# Side-chain substitutions in a minibinder against a bacterial DUF3108 protein

The starting design is an 80-residue, three-helix minibinder that lies against a bacterial DUF3108 domain-containing protein. All structures and outcomes described here are computed predictions, and none has been tested in the laboratory.

Target sequence: MKNTVLLIIYILTILYADDSYPFKSGEKLHYDVSFAGIKAGNAYLEVIDNNESKINNEIHIRFVAKTSFPFSSVYLIDDQIDTWLDINDLYTKKIKRSIKQGNYKKESETKNYYEESISVTNKDTTLINGFLFDPYSLFYLLRTKPLILGQTIKINTFNGKKITPIQIVTKAEETINTVFGSFNCLVIKPFREGSTLLKNKGDMMIWFSNDKKRLPIQIKIKLQYGSMLLKIKEINL

Starting design: MSKEELMDLLAIILVFFQLFEWAIIGGDDVRDFLEEMMERIEDVYDVIYGEGDDDEERRRRVMRRIRRLLKELLGVDDDD

Computed backbone of the complex, before any changes:
């Protein structure tokens, strides 16, 4: 009887922990993707609602990027990345990539076995040390962190082959106009120690709404000859 | 838009679709990233020009041009 009450309390605590994040199962964010002002495609960030993840104490994130008309008539891009995060600390347990670009198709799966200090990608084993984060789940991790102007967060990222330490600085506060009106945003810049992300030729910036949801409103990748912009188009909470 | 201009545009768009992950993780391997993109750009060439198959000189010319364009875009040294 006492163990049954403790189990019920434990289950309720897990459910409330999931609800205490600024995001929950079923959240879907849709972005227009443009290059130099020309519509190039769509991107999606989603918290997948599935029972297996709940049982395993995981959060399942999906990123999708697709070309749109008219470019999809010439070259089809339909990439899907799924990542499974520890529910408590959001470190990456598994990442699965399904890449479809024209005739090129690639499937890969990376699993991190932290107790054994290894990561396995398909058949390849890599030694790892400490908790690692994939690039796509960072948007959700950063929604849970205090983002304070001028302050830097250090994160070890992992792509299945290489651990890359990055720093993320909260650079500024800006207002962004969207189809939903204006958002006051915190502007986040990831970089590597002693370098830009793109070897002195480019930059990446992320705009998170400065509110309880901390939504990624806009993502910009800038190179010397242009920029790609992901701008929020639909919000399904 | 000429086929050459369309080729350039699609190559750049393809690279930008991959930069999201590469920008965060892959910066030290920019030469490997370029080679991966050049392989996929062969598919773009086939879409734009069709598989006419006996114009290997044009294919080599176009691929060399695209490689140069992407080296400039990504900041790769010109010794390649």
């Amino acid at each position: 009887m006492k163990n049954t009450v403790l189990l019920i309390i434990y289950i309720l605590t897990i459910l409330y922990a999931d609800d205490s994040y600024p995001f929950k199962s079923g959240e879907k964010l849709h972005y227009d993707v443009s290059f130099a002002g020309i519509k190039a495609g769509n991107a999606y960030l989603e918290v997948i609602d599935n029972n297996e993840s709940k049982i395993n104490n995981e959060i399942h994130i999906r990123f999708v990027a697709k070309t749109s008309f008219p470019f999809s008539s010439v070259y089809l891009i339909d990439d899907q990345i799924d990542t499974w995060l520890d529910i408590n600390d959001l470190y990456t347990k598994k990442i699965k990539r399904s890449i479809k670009q024209g005739n090129y198709k690639k499937e890969s799966e990376t699993k991190n076995y932290y107790e054994e200090s290894i990561s396995v990608t398909n058949k390849d084993t890599t030694l790892i040390n400490g908790f690692l984060f994939d690039p796509y789940s960072l948007f959700y991790l950063l929604r849970t962190k205090p983002l304070i102007l001028g302050q830097t967060i250090k994160i070890n990222t992992f792509n299945g082959k290489k651990i890359t330490p990055i720093q993320i600085v909260t650079k500024a506060e800006e207002t962004i106009n969207t189809v939903f009106g204006s958002f006051n945003c915190l502007v986040i810049k990831p970089f590597r120690e002693g370098s830009t992300l793109l070897k002195n030729k480019g930059d990446m910036m992320i705009w998170f709404s400065n509110d309880k949801k901390r939504l990624p409103i806009q993502i910009k990748i800038k190179l010397q000859y242009g920029s790609m912009l992901l701008k929020i188009k639909e919000i399904n909470l | 838009m000429s086929k050459e201009e369309l080729m350039d545009l699609l190559a750049i768009i393809l690279v930008f679709f991959q930069l999201f992950e590469w920008a965060i993780i892959g910066g030290d391997d920019v030469r490997d990233f370029l080679e991966e993109m050049m392989e996929r750009i062969e598919d773009v060439y086939d879409v734009i020009y069709g598989e006419g198959d006996d114009d290997e000189e044009r294919r080599r010319r176009v691929m060399r041009r695209i490689r140069r364009l992407l080296k400039e875009l990504l900041g790769v040294d010109d010794d390649d």

The binder's first helix supplies most of the interface. Its Leu9, Leu10 and Ile13 gather around target Phe71, while its Phe16, Phe17 and Phe20 rest on a largely hydrophobic surface formed mainly by strands. Binder Glu21 makes a salt bridge with target Arg97. From the second helix, binder Arg40 reaches target Gln101 and Tyr104, and from the third, binder Leu73 meets target Leu223 and Tyr225.

## Design 1: L19R and F20H

With L19R and F20H in the first helix, the design is predicted to bind worse than the start. Arg19 trades leucine's contacts with target Ile221 and Leu223 for target Leu198. His20 keeps target Tyr136 and adds Phe63, but loses Phe139, Met204, Ile219 and Ile221. Polar side chains probably suit this greasy patch poorly, though neither substitution is tested alone. Both are dropped.

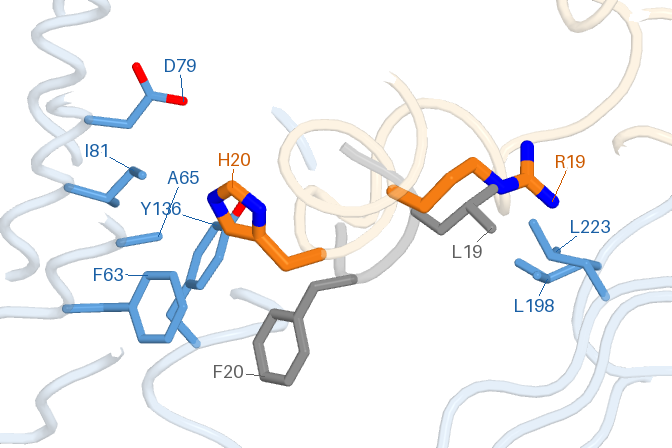
L19R and F20H near target Phe63, Tyr136, Leu198 and Leu223, with old side chains gray, new ones orange and target residues blue. These views use one predicted model apiece and draw its polar contacts as dashes; a bond that most other predictions lack is treated as absent in the text.

## Design 2: V44A and E72R

Combining V44A in the second helix with E72R in the third leaves predicted binding about the same. Ala44 still touches target Tyr75, whereas Arg72 gives up glutamate's contact with target Tyr225. New packing by binder Leu6 and Leu14 may offset that loss. The starting design stays in place.

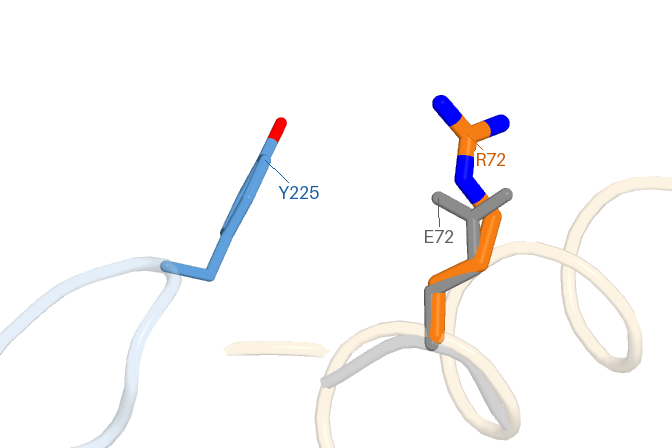
E72R beside target Tyr225.

## Design 3: L14W and Q18S

The first-helix pair L14W and Q18S is predicted to bind worse. Trp14 presses against target Tyr75, Ile77 and Gln101, which leucine only grazes, and Ser18 preserves the hydrogen bond to Gln101. However, binder Glu21 loses its hydrogen bond to target Tyr136, and binder Leu19 leaves target Ile221. The local gain may come at the expense of fit further along the helix, and the pair is discarded.

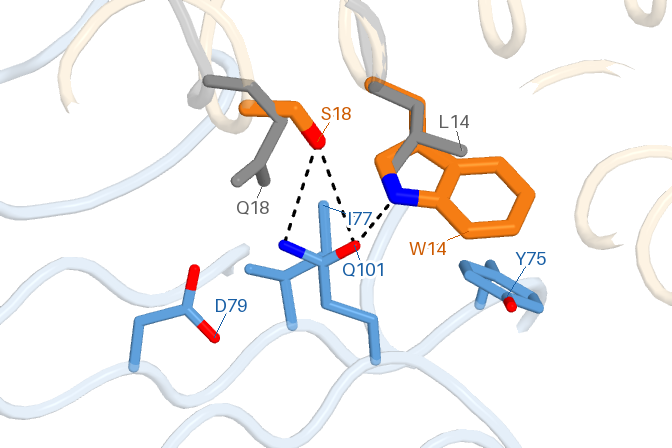
L14W and Q18S with target Tyr75, Ile77, Asp79 and Gln101.

## Design 4: F20L

F20L makes little difference to predicted binding and is not adopted. Leucine keeps target Ile221 and picks up Phe63, but lacks the ring's contacts with target Tyr136, Phe139, Met204 and Ile219. Together with the histidine variant, this suggests that hydrophobic character matters more here than aromaticity.

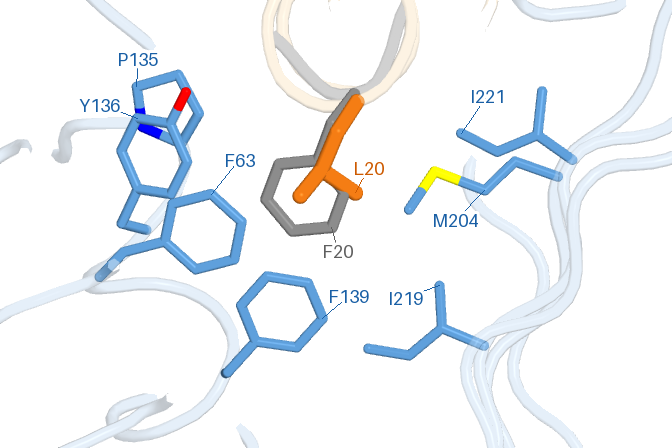
F20L among target Phe63, Tyr136, Phe139, Met204 and Ile221.

## Design 5: F16L

The design carrying F16L is predicted to bind better. Leu16 retains target Phe35 and Met228 while releasing Ile221, Leu223 and Ser227, and binder Leu73 now reaches target Phe35 too. A smaller side chain may let the first and third helices settle together around that ring. This becomes the best design so far.

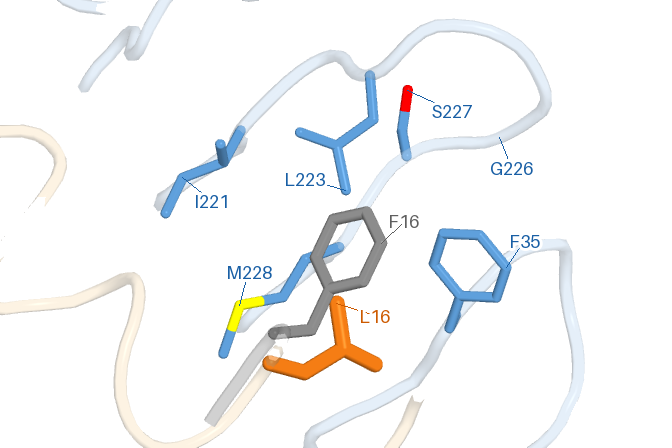
F16L near target Phe35, Ile221, Leu223 and Met228.

## Design 6: L73A

Adding L73A makes predicted binding worse. From the third helix, Leu73 touches target Phe35, Leu223 and Tyr225 and forms a backbone hydrogen bond with target Gln224. Alanine keeps only Tyr225, and binder Asp43 also loses hydrogen bonds to target Tyr75 and Asn103. Leucine's reach appears to anchor this end of the binder, so it stays.

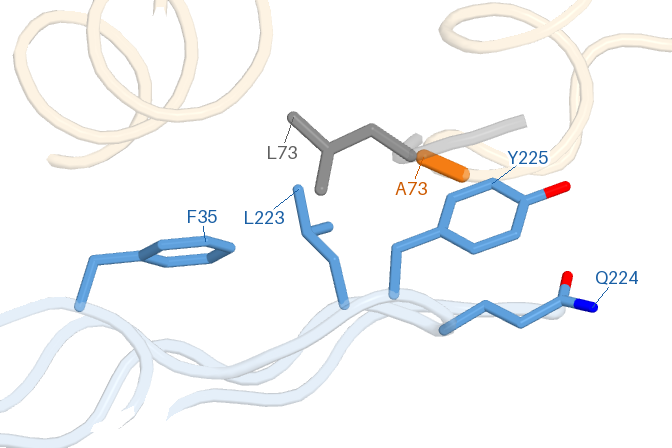
L73A with target Phe35, Leu223, Gln224 and Tyr225.

## Design 7: A23L

With A23L, near the end of the first helix, the design is predicted to bind better. In the best design so far, Ala23 touches only target Ile221. Leucine extends to target Leu197, Leu198 and Met204 as well, and its backbone hydrogen-bonds to target Arg192. It probably fills hydrophobic space that a methyl group leaves empty. A23L is carried forward with F16L.

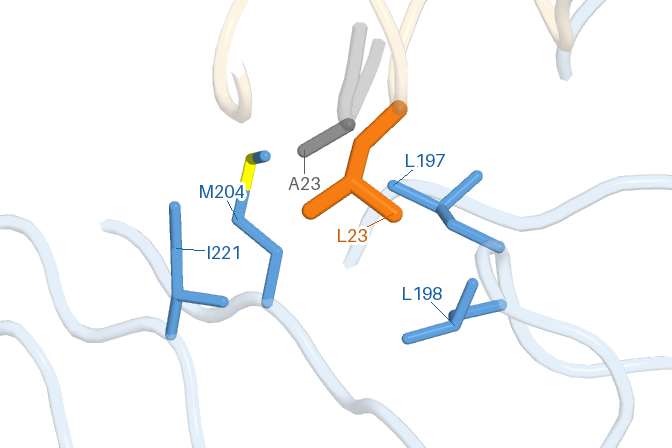
A23L among target Leu197, Leu198, Met204 and Ile221.

## Design 8: R40W

R40W, in the second helix, is predicted to bind far worse and is set aside. Arg40 hydrogen-bonds to target Gln101 and lies against target Tyr104, an arrangement that a rigid indole may be unable to reproduce. The variant cannot be placed reliably on the target, so its own contacts are unknown.

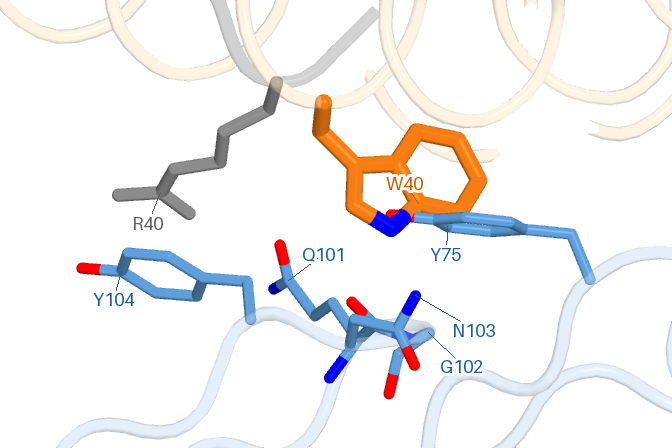
R40W, laid onto the earlier design's pose, near target Tyr75, Gln101 and Tyr104.

## Design 9: L16I and L19K

Predicted binding is far worse with L16I and L19K. Ile16 keeps leucine's contacts with target Phe35 and Met228, but Lys19 abandons target Ile221 and Leu223 without finding a stable partner. Binder Leu23 also loses target Leu197 and Met204. As in Design 1, charge at position 19 is a plausible cause, although isoleucine's branching could contribute. Neither substitution is kept.

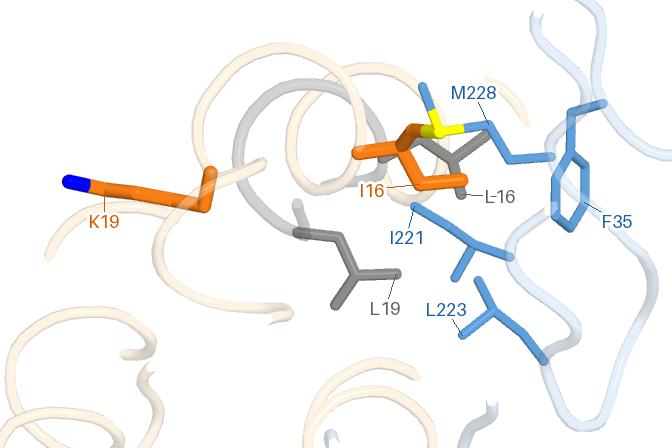
L16I and L19K near target Phe35, Ile221, Leu223 and Met228.

## Design 10: D43A

The second-helix substitution D43A gives a design predicted to bind worse, so aspartate remains. Both side chains only brush target Tyr75, and the contacts offer no clear explanation. Elsewhere, binder Ile24 loses target Pro190, while binder Leu14 and Gln18 gain contacts.

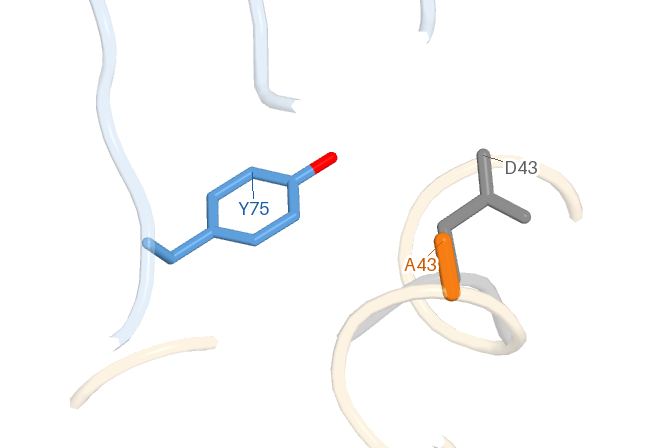
D43A beside target Tyr75.

## Design 11: L14S

L14S makes predicted binding far worse and is rejected. Serine replaces leucine's packing against target Ile77 and Gln101 with a hydrogen bond to Gln101. Further along the helix, binder Leu19, Glu21 and Leu23 lose target Leu223, Pro135 and Leu198, respectively. The new bond seems a poor exchange for nonpolar bulk that helps seat the helix.

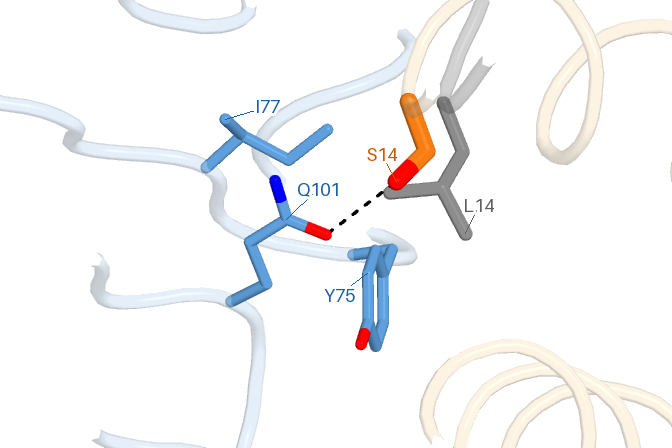
L14S with target Tyr75, Ile77 and Gln101.

## Design 12: E21D and E56P

Together, E21D and E56P are predicted to bind far worse. The shorter Asp21 keeps the salt bridge to target Arg97 but loses target Pro135 and the hydrogen bond to target Tyr136. Binder position 56 has no lasting target contact before or after, though proline could disturb the third helix. The effects cannot be separated, and both substitutions are dropped.

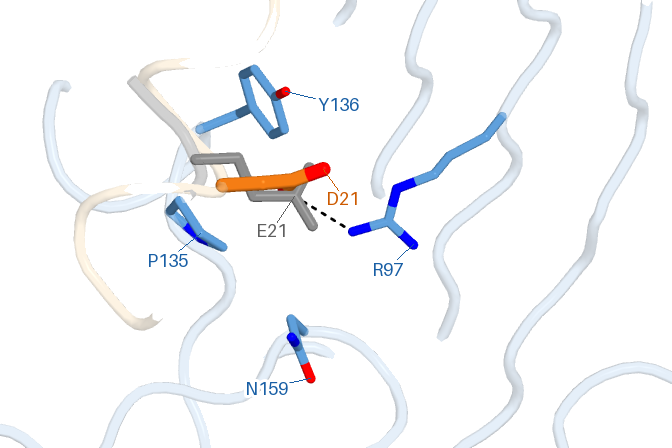
E21D near target Arg97, Pro135, Tyr136 and Asn159.

## Design 13: I12V

Shortening a first-helix side chain with I12V leads to worse predicted binding. Valine still touches target Phe35, but the backbone hydrogen bond between binder Leu73 and target Gln224 disappears. Isoleucine's extra carbon may help support the neighboring third-helix contact, and Ile12 is retained.

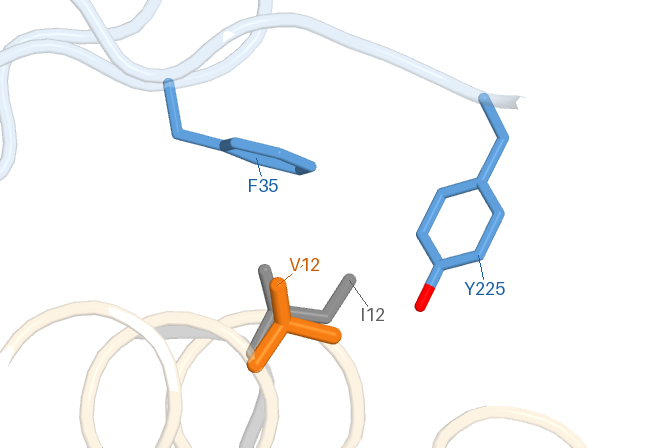
I12V with target Phe35 and Tyr225.

## Design 14: L69I

L69I, in the third helix, is predicted to bind about as well as the best design so far. Isoleucine loses both the packing and the backbone hydrogen bond that Leu69 makes with target Tyr225, which suggests that these contacts contribute little. The substitution is not carried forward.

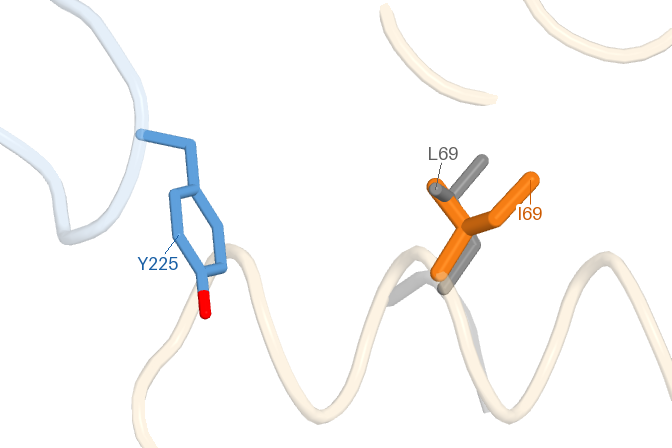
L69I beside target Tyr225.

## Design 15: R40Y

With R40Y, predicted binding is far worse. Tyrosine still lies against target Tyr104 but lacks the hydrogen bond to target Gln101. Binder Glu21, Leu23 and Ile24 lose contacts too, and new hydrogen bonds elsewhere do not compensate. Both aromatic replacements fare badly, suggesting a need for arginine's flexible length and polar tip. Arg40 stays.

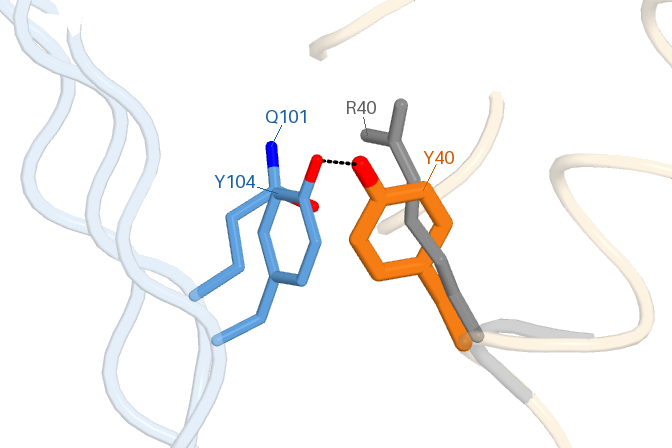
R40Y with target Gln101 and Tyr104.

## Design 16: Q18N and D28G

The combination of Q18N and D28G is predicted to bind better. Gln18 only skims target Asp79 and Gln101 in the best design so far, whereas the shorter Asn18 hydrogen-bonds to Gln101. Binder position 28, in the loop after the first helix, remains at the fringe of target Lys162. The gain could reflect a better-placed amide, glycine's backbone freedom, or both. The pair joins F16L and A23L.

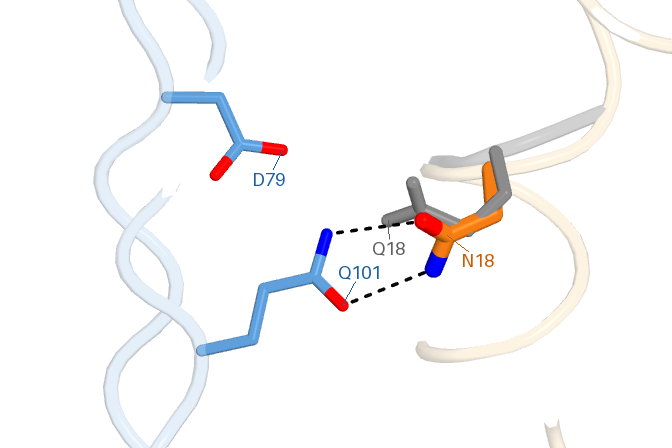
Q18N near target Asp79 and Gln101.

## Design 17: D43S and E51A

D43S and E51A leave predicted binding essentially unchanged, and neither is adopted. Ser43 hydrogen-bonds to target Tyr75, which aspartate only grazes, while binder loop position 51 has no stable target contact in either form. Given the result for D43A, a polar side chain may be useful at position 43 even without a charge.

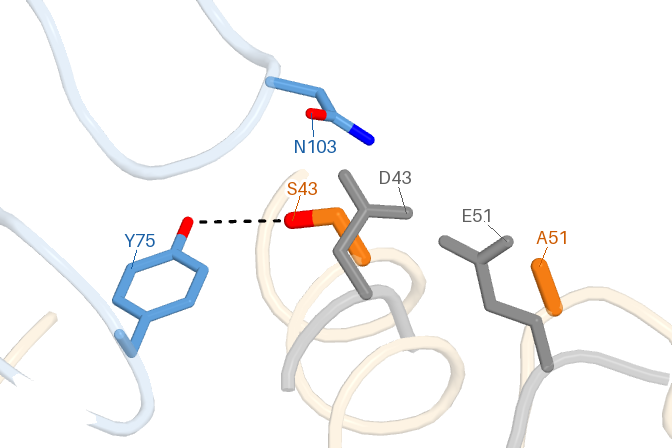
D43S and E51A, shown with target Tyr75 and Asn103.

## Design 18: I13V and E21D

Pairing I13V with E21D gives a design predicted to bind worse. Val13 keeps target Ala40 but loses target Phe71. Asp21 holds the salt bridge to target Arg97 and, this time, the hydrogen bond to target Tyr136, yet again loses target Pro135. Reduced packing at either position could explain the decline, and the pair is discarded.

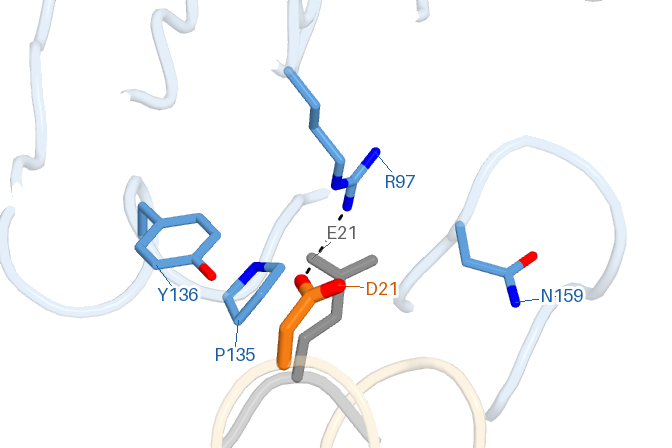
E21D with target Arg97, Pro135 and Tyr136.

## The final design and the target's preferences

The best design overall is Design 16, which carries F16L, Q18N, A23L and D28G. It is predicted to bind far better than the start, and its interface is modelled with confidence.

Final design: MSKEELMDLLAIILVLFNLFEWLIIGGGDVRDFLEEMMERIEDVYDVIYGEGDDDEERRRRVMRRIRRLLKELLGVDDDD

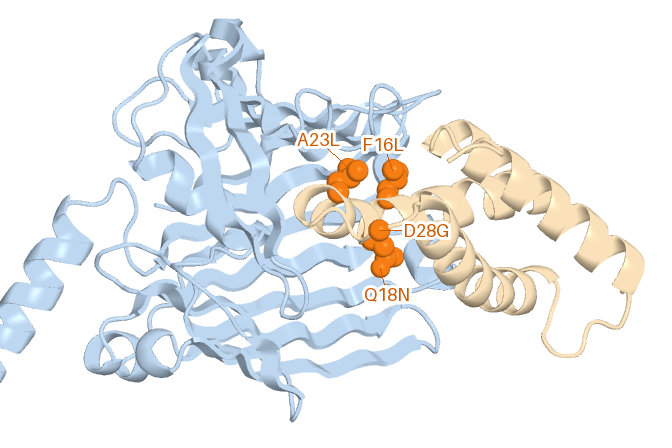
The final complex, with the target pale blue, the binder pale orange and side chains that differ from the start shown as orange spheres.

The predictions favor a first helix with hydrophobic side chains of well-matched size. Leucine is preferred to phenylalanine at binder position 16, against target Phe35 and Met228, and to alanine at position 23, against target Leu197, Leu198 and Met204. Binder Ile12 and Leu14 are worth preserving, as is Leu73 in the third helix, while position 20 accepts phenylalanine or leucine. Support for binder Ile13 and Leu19 comes only from paired substitutions. Binder Phe17, Ile24 and Ile25 pack extensively, but alternatives are untested.

Among the binder's polar residues, the predictions favor Arg40 against target Gln101 and Tyr104, and a small polar side chain at position 43. Paired substitutions also point to glutamate at position 21, reaching target Arg97, Pro135 and Tyr136, and to binder Asn18 together with Gly28. The changes to avoid, by these predictions, are aromatic rings at binder position 40, trimming the hydrophobic side chains at positions 12, 14 and 73, and probably positive charge at position 19.